The target is a condensation domain-containing protein from Cyanophyceae, and the sequence shown may be just one domain of it.

Target sequence: MKTIIREPSISIPESLFIHKVYWLNQLAGELPETNIITDYLRPEVYQGRNKAMPAASYAIAFEFSDSLSQAVIQLSNNSYLSIYLLLLTAFEILMQKYTGNNDLIVGIPSYQSVVGNEGVINQVLPLRLDVNSKFTVKELLLQVKENVISAYTHQNYPLDELLCELLNIPQSANRCSIYDIVILLENIHDQNCCRELNNDLKVSFVVDGSVIKGEIEYSQSLFKDDAIAQLLDNILMLLNL

The binder is a 77-residue minibinder with this starting sequence: ERTLEEVFKSFVRFLRRHGKYDDFDDDSDSDDSVEKFVEALREALEDGDFDEDEVLLLIVFFAAVGRNFSRFREFYR

Structure prediction before any mutation:
Amino acid sequence: MKTIIREPSISIPESLFIHKVYWLNQLAGELPETNIITDYLRPEVYQGRNKAMPAASYAIAFEFSDSLSQAVIQLSNNSYLSIYLLLLTAFEILMQKYTGNNDLIVGIPSYQSVVGNEGVINQVLPLRLDVNSKFTVKELLLQVKENVISAYTHQNYPLDELLCELLNIPQSANRCSIYDIVILLENIHDQNCCRELNNDLKVSFVVDGSVIKGEIEYSQSLFKDDAIAQLLDNILMLLNL
Amino acid sequence: ERTLEEVFKSFVRFLRRHGKYDDFDDDSDSDDSVEKFVEALREALEDGDFDEDEVLLLIVFFAAVGRNFSRFREFYR
Repeated sequence: MKTIIREPSISIPESLFIHKVYWLNQLAGELPETNIITDYLRPEVYQGRNKAMPAASYAIAFEFSDSLSQAVIQLSNNSYLSIYLLLLTAFEILMQKYTGNNDLIVGIPSYQSVVGNEGVINQVLPLRLDVNSKFTVKELLLQVKENVISAYTHQNYPLDELLCELLNIPQSANRCSIYDIVILLENIHDQNCCRELNNDLKVSFVVDGSVIKGEIEYSQSLFKDDAIAQLLDNILMLLNL
Repeated sequence: ERTLEEVFKSFVRFLRRHGKYDDFDDDSDSDDSVEKFVEALREALEDGDFDEDEVLLLIVFFAAVGRNFSRFREFYR
């Protein structure tokens, strides 16, 4: 059960206060390190750019077979949200195995019901999950669904300032986020919404007709090619090859 | 209800019990191998040994491990 924080000295609209309490409760306690170990130190950016250093990025494309794609789509009743929740859950299980940690945070893009980019306060939301192989499949899927929907419900809160405050880092740093990986489905998310937030990895899926396709994007400035090949060997062989 | 780990192990046992375990030693991209995997899960669902959420997660996870049965069966071993 999360503690509700009272802030009587700040004149905050009630909807903003409710959102703030949600995020403080969701991110309470010791924050997990859902870190991909990089070969290079992450660059610090002191000039106020939302700053990826200029760096080459690589993308590796993959797709599910026609038969697997059709099975997933049919069993999900053609629901893009259900497909996203399943893909997200599978990836979280892989991350738990890779890291050994049950308490995981990944990034998910904000919900696209807001027209264009006007009124979009956050491009990416932190999603915190307890991924434990001792949970039933139903318990895990329900947690993922509830946490995604709750994050969307509270997405209209300025998280950048809060996240940097929780992490005790300056907002000018190139890493003000508590997640290294963003996972998205292009059918319900704007793939361009997180281009200015260069995380370590971006995993993009799309349902294209009757085929599920994916792409993993990563920055060469953070990884040596041979180390990234080993990391992607584990993830991509689990995802595509 | 079973834990996540128990679901994976139970499906491998289901494949052995129904004489399907050896159908997957070739991890090729062939539609035959994928169809056999999906069919085995459909049978497991119809027999009542697995529910829809379990079947759906297993299908997505099999696709996620690149249709590699060896990686699938060893994930929790």

The site is a largely hydrophobic surface formed by the target's helical residues L68, A71, V72, L75, L86, A90, I93, L94, V137, L141 and L238, with loop residues such as F64 and F135 alongside. The binder lies against it mainly through helix 3. All structures and outcomes here are computed rather than measured, so real binding may differ.

## Design 1: positions 2 and 65

Q: What happens when the starting design takes R2Y and V65F?

A: Predicted affinity falls. R2, in the binder's opening loop, only grazes target F135, T136 and V137, while V65 in helix 3 rests on target L238. Both become aromatic, and the variant cannot be placed with confidence, so neither substitution can be singled out.

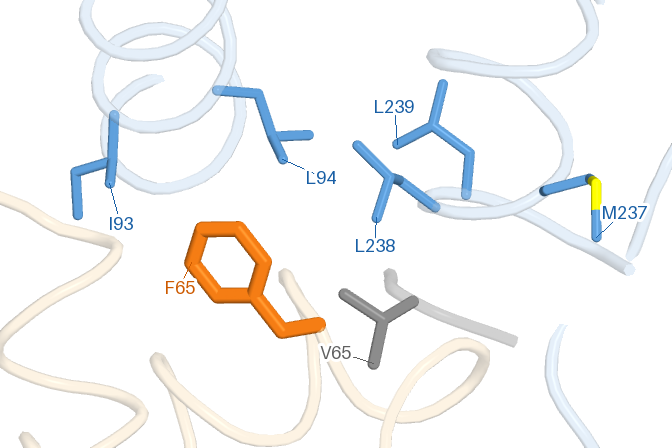
V65F laid onto the earlier design's pose near target L94 and L238, with the old side chain gray, the new one orange and target residues blue. In every panel, a dashed line is a polar contact in that particular model; the discussion ignores those that don't recur across predictions.

## Design 2: position 55

Q: How does V55L, in helix 3, compare with the start?

A: It comes out behind in the prediction. V55 makes only slight contact with target L75. Leucine offers a longer hydrophobic reach, but no reliable pose emerges, and the contacts do not explain the loss.

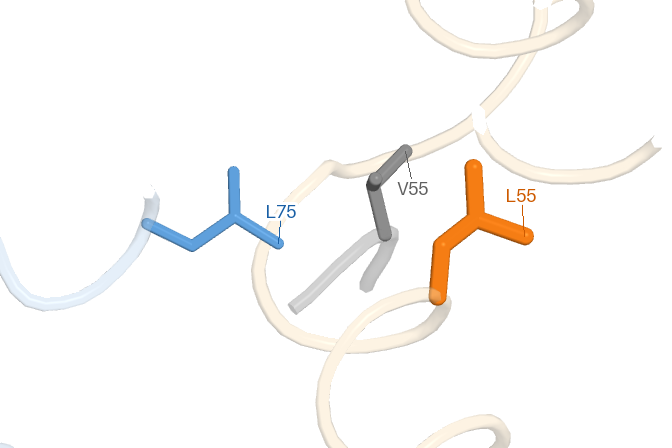
V55L beside target L75.

## Design 3: position 64

Q: What does A64T do in helix 3?

A: The modelled interaction gets weaker. A64 lightly touches target M237, L238 and L239. The variant's placement is uncertain, but threonine's hydroxyl may be a poor match for these nonpolar neighbours.

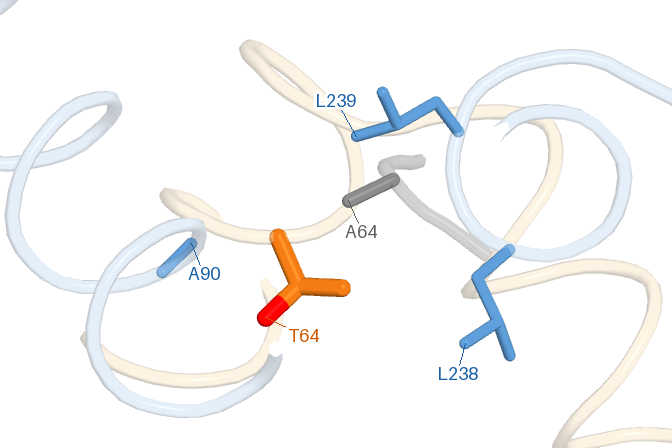
A64T laid onto the earlier design's pose, with target A90, L238 and L239.

## Design 4: positions 53 and 61

Q: What follows from pairing D53L with F61H?

A: Predicted affinity drops. In helix 3, D53 lies against target L141 and F61 against target L94. A more polar histidine could weaken the latter hydrophobic contact, but with both changed and no dependable pose, the cause stays open.

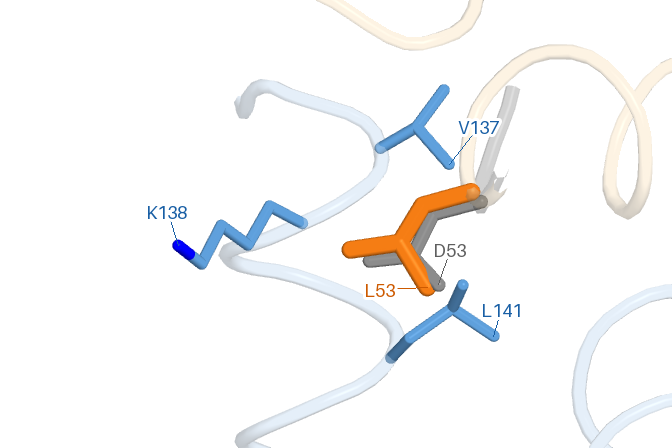
D53L laid onto the earlier design's pose, with target V137, K138 and L141.

## Design 5: position 65

Q: How does the binder fare with V65D?

A: This design falls behind the start in the prediction. Valine sits against target L238, whereas the aspartate variant has no well-defined pose. Putting a charge against a leucine probably costs hydration without offering a partner in return.

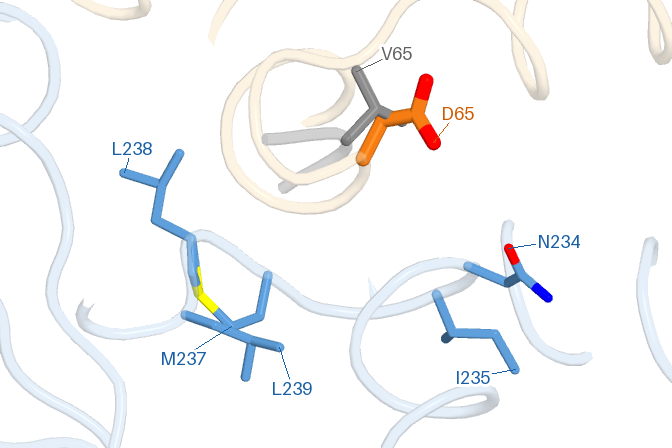
V65D near target M237, L238 and L239.

## Design 6: positions 63 and 71

Q: What is the effect of A63W with R71F?

A: The modelled interaction weakens. A63 in helix 3 nestles against target F64 and L68. R71 in helix 4 lies along target M237 and L238 and hydrogen-bonds to the M237 backbone. Tryptophan may be too large, and phenylalanine cannot make that side-chain bond, but the uncertain pose leaves either explanation possible.

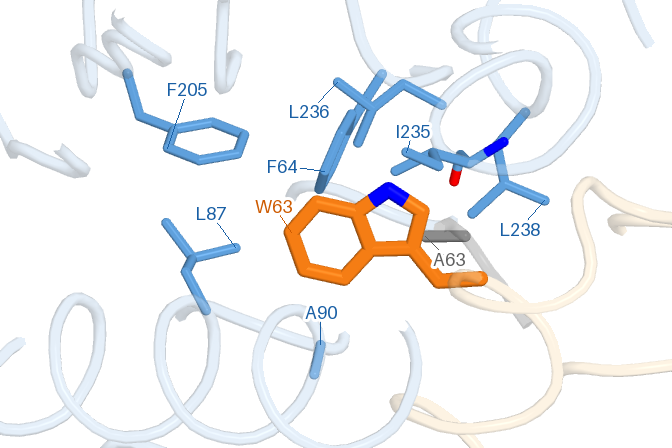
A63W among target residues including F64, L87, A90 and L238.

## Design 7: position 76

Q: What does Y76L do in the binder's terminal loop?

A: It lowers predicted affinity. Y76 rests on target S133, and the leucine variant is not placed reliably. The ring or its hydroxyl may suit this polar spot better than an aliphatic chain does.

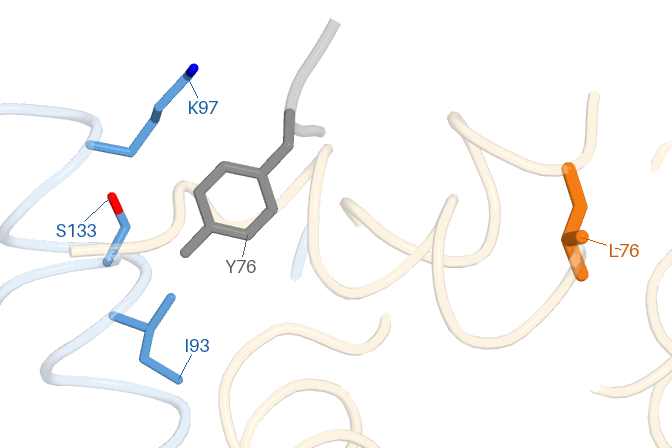
Y76L laid onto the earlier design's pose, with target I93, K97 and S133.

## Design 8: position 56

Q: How does L56F, in helix 3, turn out?

A: The prediction puts it behind the start. L56 fits against target L75 and L86. Phenylalanine is also hydrophobic, yet gives no trustworthy pose, which suggests that a broad, rigid ring is the wrong shape here.

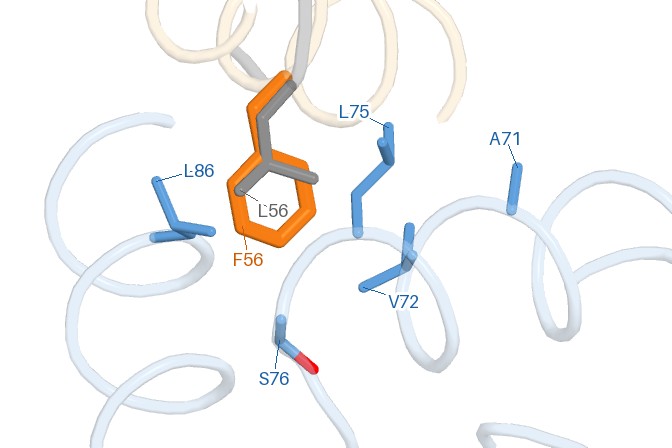
L56F near target V72, L75 and L86.

## Design 9: positions 57 and 62

Q: What comes of combining L57M and F62R?

A: The modelled interaction is weaker, so the start remains the best design so far. In helix 3, L57 contacts target I93 and V137, and F62 covers target L68. Methionine adds flexibility and arginine brings charge to a nonpolar contact. Either could hurt, and the pose is too uncertain to tell.

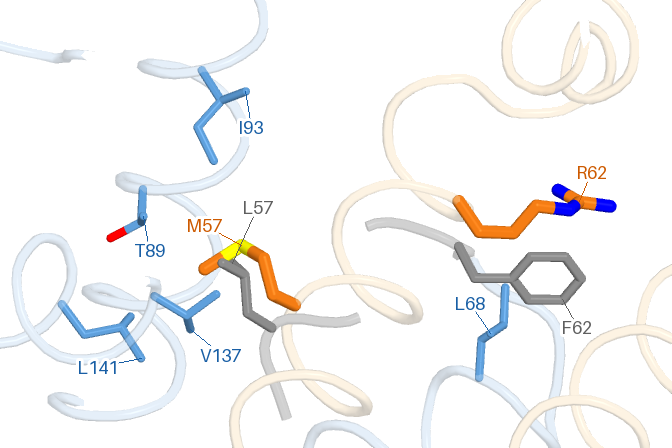
L57M and F62R with target L68, I93 and V137.

## Design 10: position 64

Q: What happens with A64S?

A: Predicted affinity goes down. Alanine's light contact with target M237, L238 and L239 gives way to an uncertain placement. Serine adds little bulk, so, taken with A64T, the result points more to an unwelcome hydroxyl than to crowding.

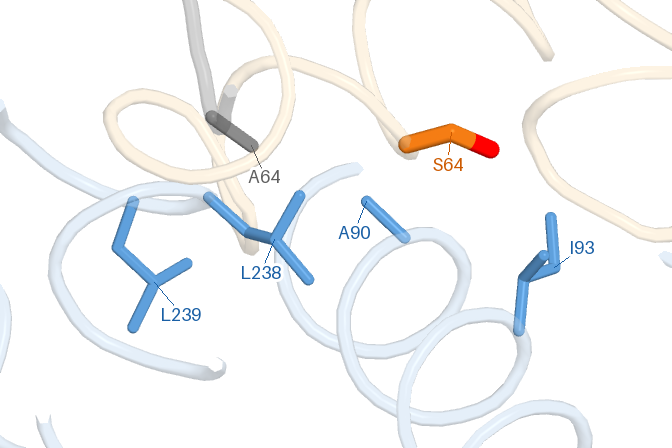
A64S laid onto the earlier design's pose, with target A90, I93, L238 and L239.

## Design 11: positions 65 and 67

Q: How does V65F fare alongside R67G?

A: Predicted affinity rises, and both substitutions are carried forward. Where V65 meets target L238, F65 reaches target L94. R67, in the loop after helix 3, lies on target S65 and L68, while glycine only brushes L68.

Other contacts shift too. Binder E52, L57 and F61 gain target T3, T89 and A90 respectively. Binder V7 loses target V137, and binder L57 and F75 lose target I93. The ring may fill hydrophobic space while glycine lets the loop adjust. Neither is tested alone, and design 1 shows that F65 does not guarantee a gain.

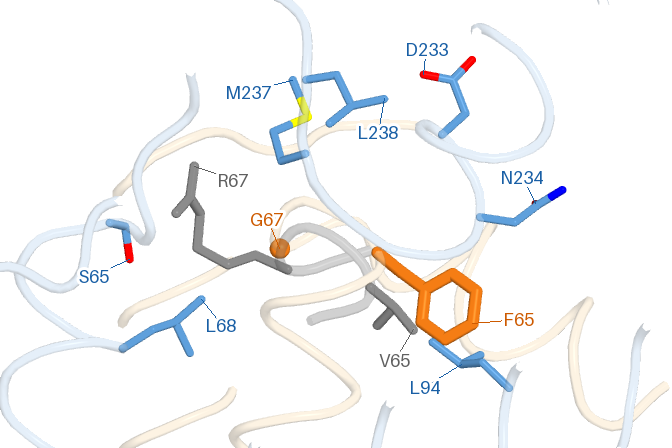
V65F and R67G with target S65, L68, L94 and L238.

## Design 12: positions 53 and 63

Q: What do D53Y and A63D do to the best design so far?

A: The modelled interaction gets much weaker. Here D53 touches target T3 and L141, hydrogen-bonds to the backbone of target I4 and forms a salt bridge with target K138. Tyrosine cannot keep that salt bridge, and aspartate at 63 puts charge where alanine meets target F64 and L68. With no credible pose, the two effects cannot be separated.

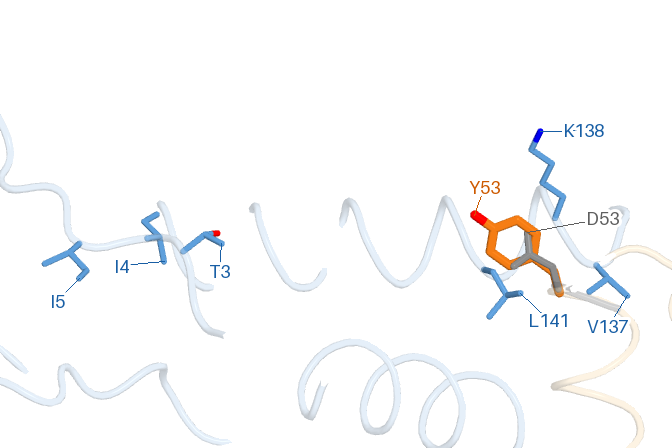
D53Y with target T3, I4, K138 and L141.

## Design 13: position 57

Q: What is the result of L57I?

A: It comes out far ahead in the prediction and becomes the best design so far. L57 contacts target T89, A90 and V137, whereas I57 rests on V137. Binder E52 also loses target T3, D53 its hydrogen bond to target I4, and E54 its contact with target V137. These losses do not explain the gain. Isoleucine branches closer to the backbone, which may seat helix 3 better.

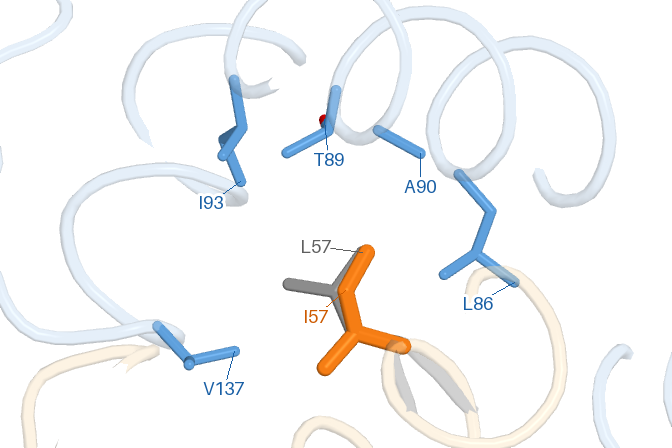
L57I with target T89, A90 and V137.

## Design 14: position 64

Q: What does A64L do to the best design so far?

A: The modelled interaction gets stronger, and the substitution is kept. Alanine only skims target F64 and L238, while leucine settles against F64, though binder V38 loses target A71. Leucine plausibly fills a nonpolar gap that serine and threonine suit poorly, although those were tried on the starting design.

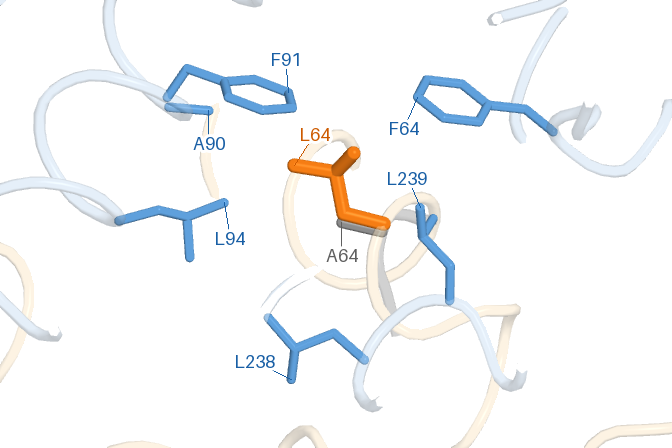
A64L with target F64, L94 and L238.

## Design 15: positions 1 and 53

Q: What do E1S and D53A do together?

A: Predicted affinity is about unchanged, and neither is kept. At the binder's tip, serine sits against target T136, which glutamate only grazes. Alanine at 53 trades aspartate's contact with target L141 for a light touch on V137 and L141. The changes may offset each other, or both may matter little.

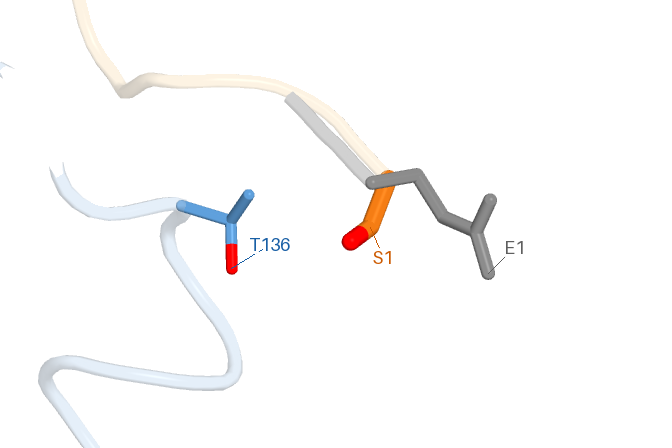
E1S beside target T136.

## What the target wants

Design 14 is the best overall, carrying L57I, A64L, V65F and R67G. It is far ahead of the start in the prediction, with a confidently modelled interface.

Final sequence: ERTLEEVFKSFVRFLRRHGKYDDFDDDSDSDDSVEKFVEALREALEDGDFDEDEVLILIVFFALFGGNFSRFREFYR

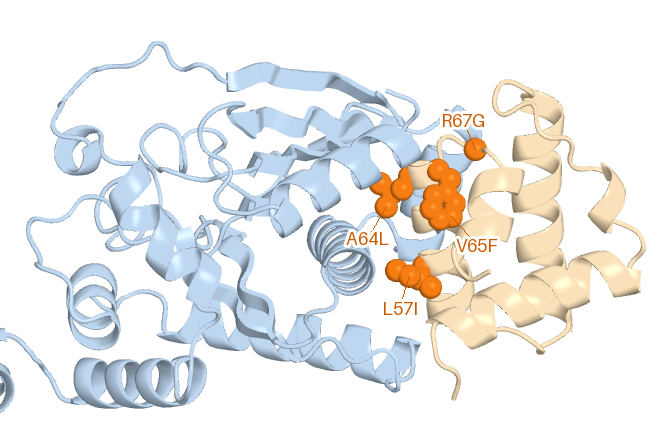
The final complex, with the target pale blue, the binder pale orange and side chains that differ from the start as orange spheres.

The predictions favor a hydrophobic helix 3 with carefully matched shapes. They prefer leucine to phenylalanine at 56, against target L75 and L86. Isoleucine at 57, which meets target A90 and V137 in the final complex, and leucine at 64, against target F64, each bring a predicted gain on their own. Phenylalanine at 65, finally resting on target L238, is favored together with glycine at 67.

Binder I59, V60, F61, F62 and A63 complete this face, covering target F64, L68, A71, V72, A90, I93 and L94. Around it, binder L4 meets target I93 and V137, R71 hydrogen-bonds to target N240, and F75 lies on target L94 and K97. The predictions also favor keeping V55 and Y76, while the charge at 53 seems dispensable, at least alongside E1S.

They weigh against a hydroxyl at 64 and aspartate at 65. Polar or charged residues at 61 and 62, and bulk or charge at 63, also look unfavorable, though that evidence comes only from paired substitutions.